A binder for this site on a bacterial cupin domain protein faces a mixed chemical problem. The surface is built largely of β-strands, where aromatic and aliphatic side chains lie among acidic ones, so nonpolar surface has to be covered without stranding charged groups away from water or a partner. The binder here is a nanobody, and each mutant is compared with the working design, the best one so far. All structures and binding changes are a computational model's predictions rather than observations.

Target sequence: MNIFDFKEEKRENELIDILCREKNLRIERILSYGQTSDWMIQDEDEWVLVIKGKGILEFEDFSLELNPGESFFIKKGQKHRVSYTSKEETTLWLCVFVK

Starting nanobody: QVQLQESGGGLVEAGGSLRLSCLGSGLTSSLQGNGWFRQAPGKEREFVASITRSGSYTNYADSVKGRFTISRDNAKNTVYLQMSSLKPEDTAVYYCAGVDHSGDRVWGQGTQVTVSS

Residues are numbered sequentially along each chain, not by an antibody scheme.

## Histidine at 54

With histidine in place of Ser54, the binder likely ranks below the starting design. This CDR2 serine hydrogen-bonds to the target's Glu65. The mutant cannot be placed on the target with confidence, so its contacts offer no explanation, and serine stays.

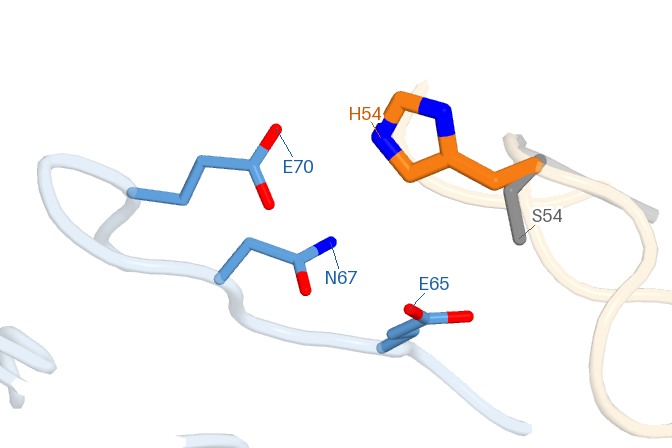
Histidine (orange) in place of Ser54 (gray), with the target's Glu65, Asn67 and Glu70 in blue. Throughout, dashed lines are the polar contacts of just the one model drawn; the text counts only contacts that most of the models share.

## Valine at 52

Should valine be put in place of Thr52 in CDR2, recognition of the target is predicted to improve. Both residues rest against the target's Ser63, Leu64 and Glu65. Valine keeps the branched shape but exchanges a hydroxyl for a methyl, which is probably cheaper to bury. The mutant becomes the working design.

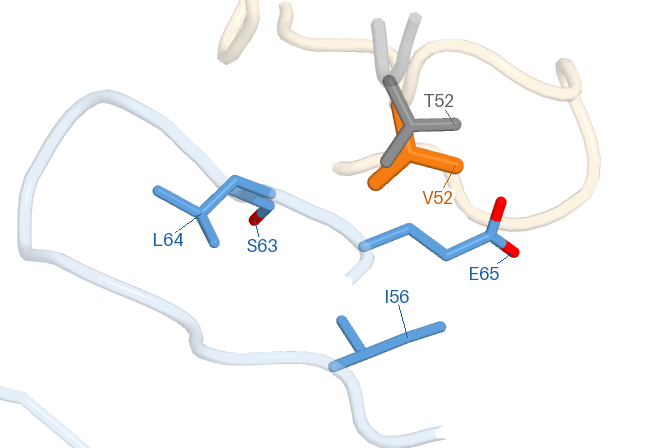
Valine in place of Thr52, with target Ile56, Ser63, Leu64 and Glu65.

## Asparagine at 103

For this binder, asparagine in place of Gly103 helps predicted binding. The CDR3 glycine only grazes the target's Phe72 and Lys75. Asparagine lies against both and hydrogen-bonds to target Gln78 and the Phe73 backbone, apparently turning a near-empty position into an anchor. The binder's Ser50 also picks up contact with target Phe62. The mutation is retained.

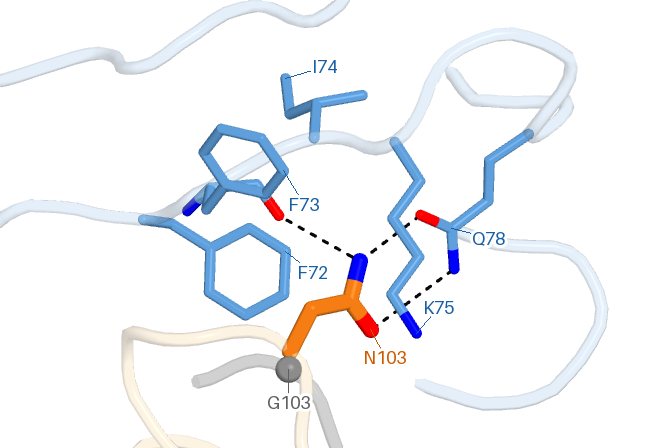
Asparagine in place of Gly103, with target Phe72, Phe73, Lys75 and Gln78.

## Isoleucine at 99

Isoleucine in place of Val99 can be regarded as neutral for modelled binding. Either CDR3 side chain meets the target's Phe62 and Phe72, and the extra carbon finds no new partner. Valine remains.

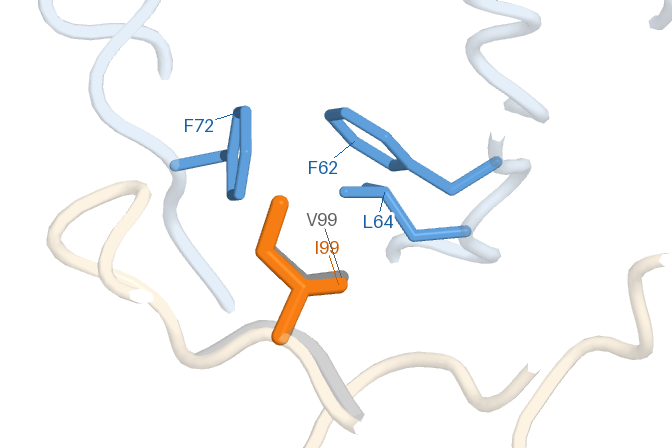
Isoleucine in place of Val99, with target Phe62, Leu64 and Phe72.

## Phenylalanine at 34

As for phenylalanine in place of Asn34, computed binding is essentially unaffected. Neither residue makes lasting contact with the target from this CDR1 position, and the mutation is not adopted.

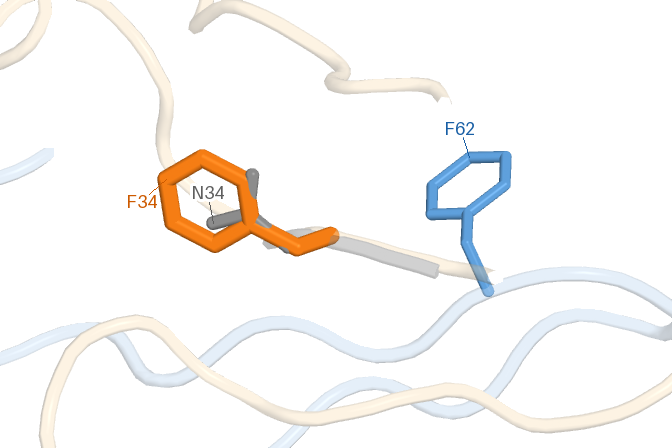
Phenylalanine in place of Asn34, with target Phe62.

## Valine at 105

Valine in place of Arg105 moves predicted binding little in either direction. The CDR3 arginine forms a salt bridge with the target's Asp61 and leans on its Phe62; valine keeps only the latter contact. The ion pair may barely repay the cost of shedding water. Arginine stays.

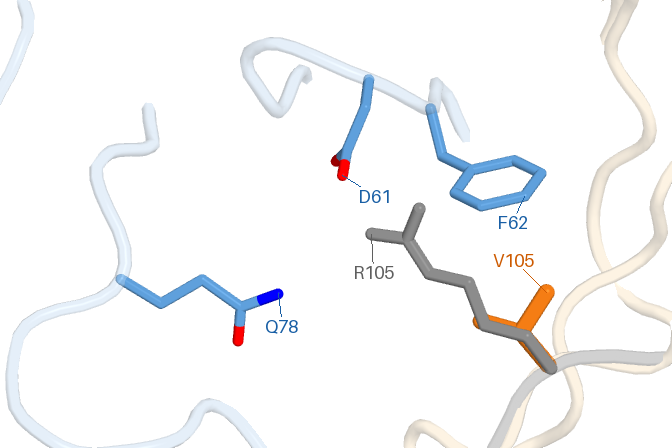
Valine in place of Arg105, with target Asp61, Phe62 and Gln78.

## Isoleucine at 97

With isoleucine in place of Ala97, the binder likely ranks below the working design. Neither residue, at the base of CDR3, touches the target consistently, so contacts do not explain the loss. The added bulk might disturb the loop, and alanine is kept.

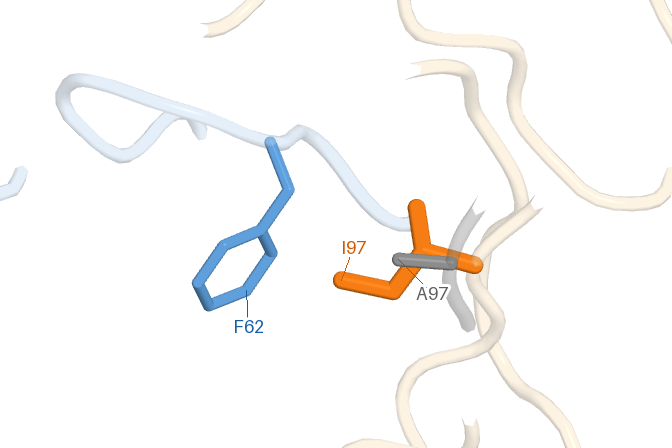
Isoleucine in place of Ala97, with target Phe62.

## Glutamine at 59

Should glutamine stand in place of Asn59, recognition is expected to continue much as before. The CDR2 asparagine hydrogen-bonds to the target's Glu58. The longer amide rests on Glu58 and bonds to target Ser63 instead, while the binder's Tyr57 also settles against Glu58. The exchange appears even, and asparagine remains.

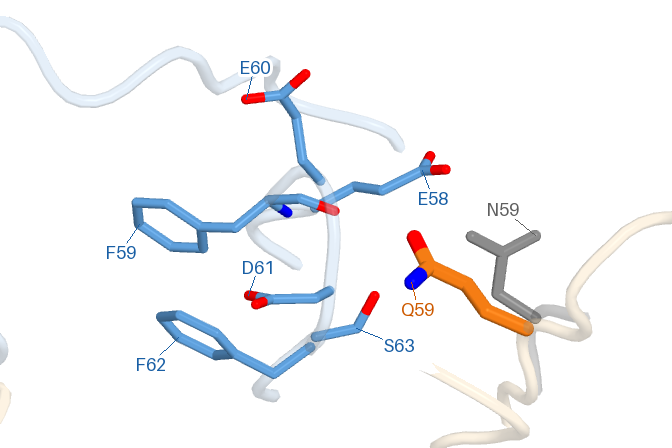
Glutamine in place of Asn59, with target Glu58, Phe62 and Ser63.

## Asparagine at 54

For this binder, asparagine in place of Ser54 greatly hinders predicted binding. Asparagine still hydrogen-bonds to the target's Glu65, but the binder's Ser56 loses its own bond to that carboxylate. The two small hydroxyls seem to hold Glu65 jointly, in an arrangement a larger residue upsets. The mutant is discarded.

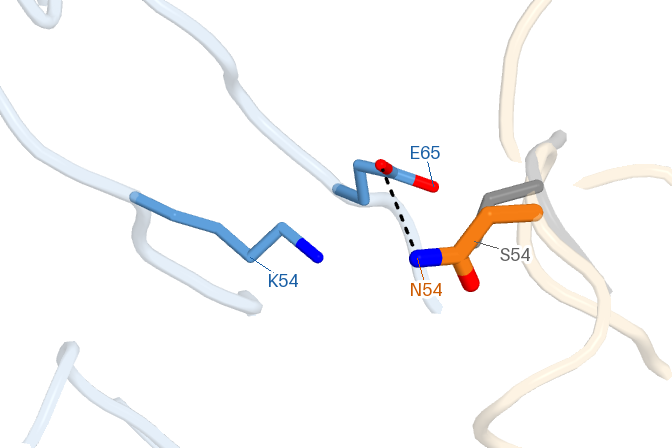
Asparagine in place of the binder's Ser54, with the target's Lys54 and Glu65.

## Histidine at 50, lysine at 56

Histidine in place of Ser50, with lysine in place of Ser56, amounts to a downgrade in modelled binding. In CDR2, histidine keeps the contact with target Phe62, extends to Ser63 and hydrogen-bonds to its backbone. The binder's Asn103 also gains a backbone hydrogen bond with target Lys75. Lys56, however, gives up the bond to target Glu65 and finds no stable partner. That loss may outweigh the gains, although the mutations are not tested separately. Neither is kept.

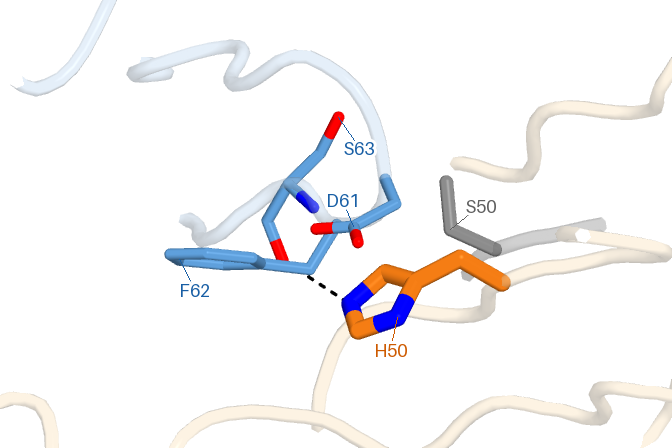
Histidine in place of Ser50, with target Asp61, Phe62 and Ser63.

## Alanine at 50, phenylalanine at 53

In the case of alanine in place of Ser50 and phenylalanine in place of Arg53, predicted binding suffers. Alanine still touches the target's Phe62, but phenylalanine forfeits the CDR2 arginine's salt bridge to target Glu70 and makes no persistent contact. The missing charge is a plausible cause, though not an isolated one. Despite a new hydrogen bond from binder Tyr57 to target Ser83, the pair is dropped.

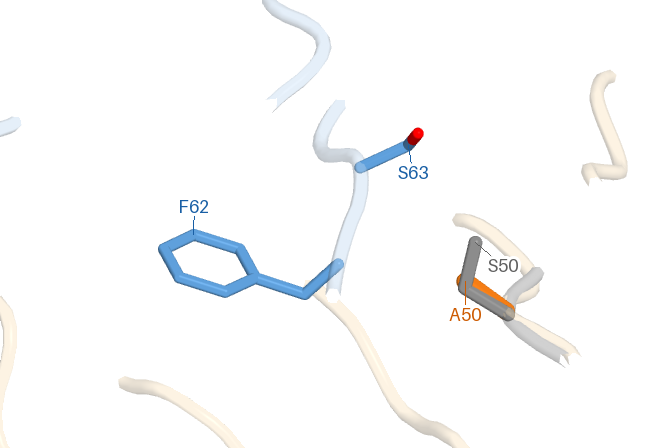
Alanine in place of Ser50, with target Phe62 and Ser63.

## Lysine at 54

Lysine in place of Ser54 pushes computed binding downward. Although its charge complements the target's Glu65, lysine merely brushes that residue and Asn67, and the serine's hydrogen bond is lost. Together with histidine and asparagine, this suggests that the position needs a short side chain. Serine is retained.

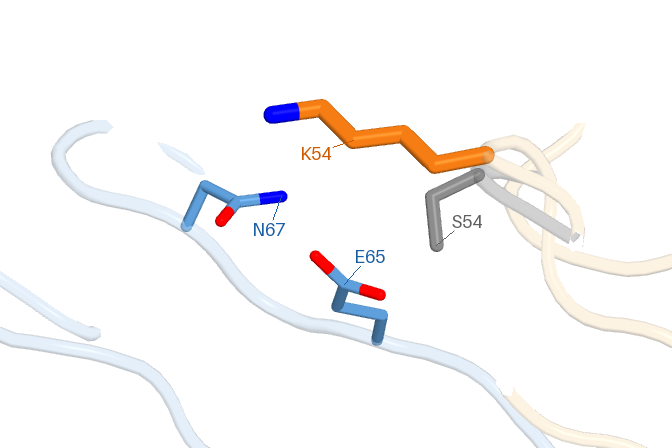
Lysine in place of Ser54, with target Glu65 and Asn67.

## Serine at 103

With serine in place of Asn103, the binder likely ranks below the working design. Serine preserves the contacts with target Phe72, Lys75 and the Phe73 backbone, but not the hydrogen bond to Gln78. The amide's longer reach therefore seems to matter, and asparagine stays.

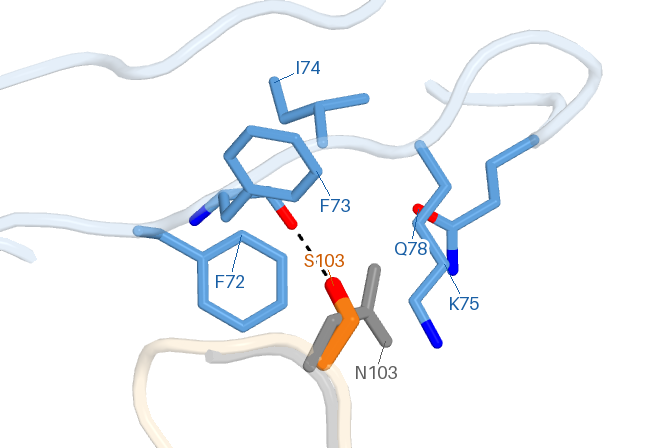
Serine in place of Asn103, with target Phe72, Phe73, Lys75 and Gln78.

## Proline at 53

Should proline be put in place of Arg53, recognition is predicted to deteriorate. The salt bridge to target Glu70 gives way to a glancing contact with Glu65, and binder Tyr57 again bonds to target Ser83. This single mutation supports a role for the arginine, though proline may also strain the loop. It is set aside.

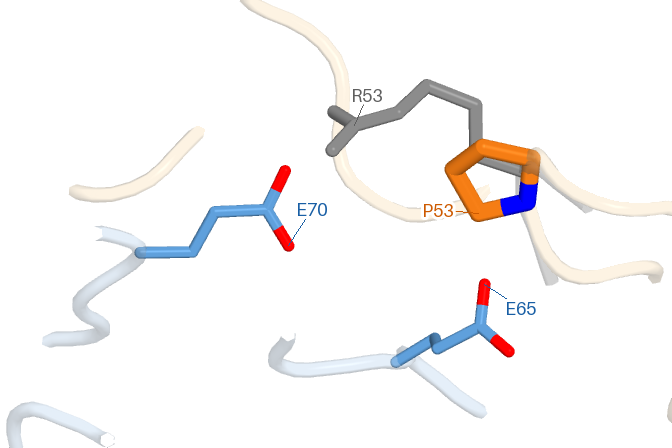
Proline in place of Arg53, with target Glu65 and Glu70.

## Leucine at 32, lysine at 105

For this binder, leucine in place of Gln32 and lysine in place of Arg105 together help predicted binding. In CDR1, a hydrogen bond to the backbone of target Ser71 is exchanged for nonpolar contact with Leu64, Leu66 and Phe72. Lysine repeats arginine's interactions with target Asp61 and Phe62. Burial of the hydrophobic patch is a reasonable explanation, but neither mutation is tested alone. Both enter the working design.

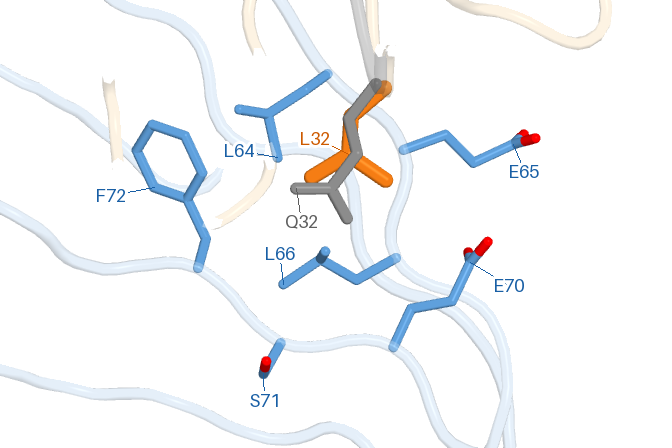
Leucine in place of Gln32, with target Leu64, Leu66, Ser71 and Phe72.

## Threonines at 34 and 50, alanine at 101

Threonine in place of Asn34, threonine in place of Ser50 and alanine in place of His101 jointly count as an upgrade to modelled binding. Thr34 remains without a regular target contact. Thr50 stays on target Phe62 and adds contact with Ser63, including a hydrogen bond to its backbone. In CDR3, Ala101 preserves the main-chain hydrogen bond to target Phe73, which needs no imidazole. The credit cannot be divided, and all three are carried forward.

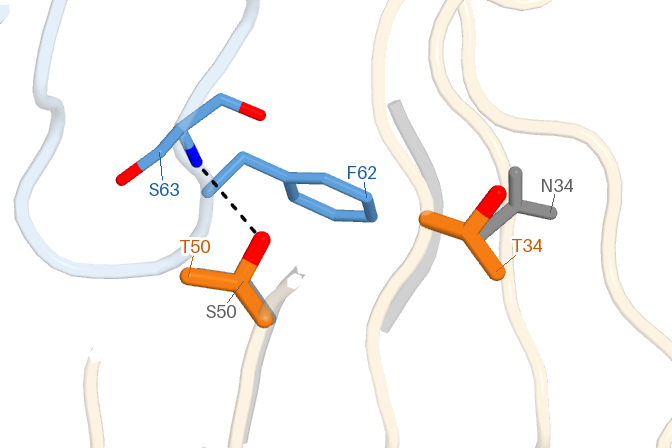
Threonines in place of Ser50 and Asn34, with target Phe62 and Ser63.

## Isoleucines at 52 and 53, aspartate at 102

As for isoleucine in place of Val52, isoleucine in place of Arg53 and aspartate in place of Ser102, predicted binding suffers. Ile52 adds target Ile56 to valine's contacts, but Ile53 abandons the Glu70 salt bridge. Asp102 in CDR3, like serine, scarcely reaches target Phe73. The binder's Leu32 also loses target Leu66, and its Ser56 loses the bond to Glu65. Any of these losses could contribute, and the mutant is rejected.

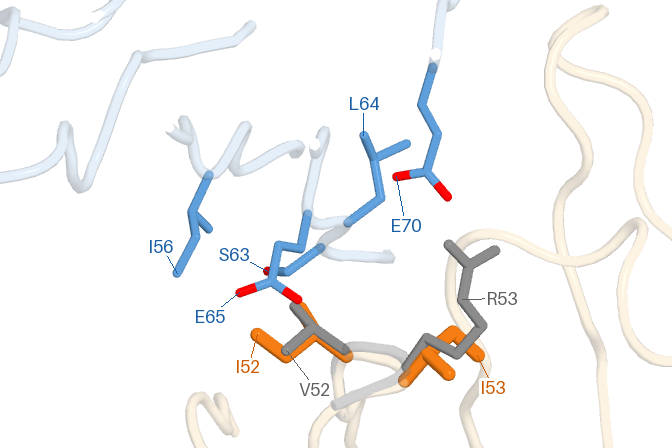
Isoleucines in place of Val52 and Arg53, with target Ile56, Ser63, Leu64, Glu65 and Glu70.

## What the target asks of a binder

The best design overall carries Leu32, Thr34, Thr50, Val52, Ala101, Asn103 and Lys105. It is predicted to bind far better than the starting nanobody, through a confidently modelled interface.

Final nanobody: QVQLQESGGGLVEAGGSLRLSCLGSGLTSSLLGTGWFRQAPGKEREFVATIVRSGSYTNYADSVKGRFTISRDNAKNTVYLQMSSLKPEDTAVYYCAGVDASNDKVWGQGTQVTVSS

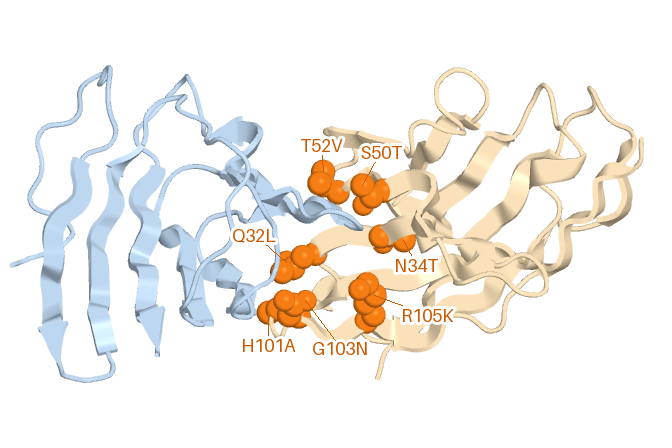
The final complex, with the target pale blue, the binder pale orange and side chains that differ from the start as orange spheres.

The predictions favor aliphatic side chains over the target's nonpolar strand surface: binder Val52 along target residues 63 to 65, valine or isoleucine at 99 against Phe62 and Phe72, and probably Leu32 on Leu64 and Leu66. The binder's framework Phe37 and Phe47 lie against target Asp61, and its Tyr57 against Ile56, though none of the three is varied.

Among polar groups, they favor binder Ser54 and Ser56 sharing target Glu65, Arg53 paired with Glu70, and an amide at 103 that reaches both Gln78 and the Phe73 backbone. Binder Thr50 and Ala101 add hydrogen bonds to the target's main chain, while positions 34, 59 and 105 appear more tolerant.

The changes the predictions disfavor in the binder are larger residues at 54, added bulk at 97, a shorter side chain at 103 and, so far as the mutants separate the effects, loss of Arg53 or of Ser56's hold on the target's Glu65.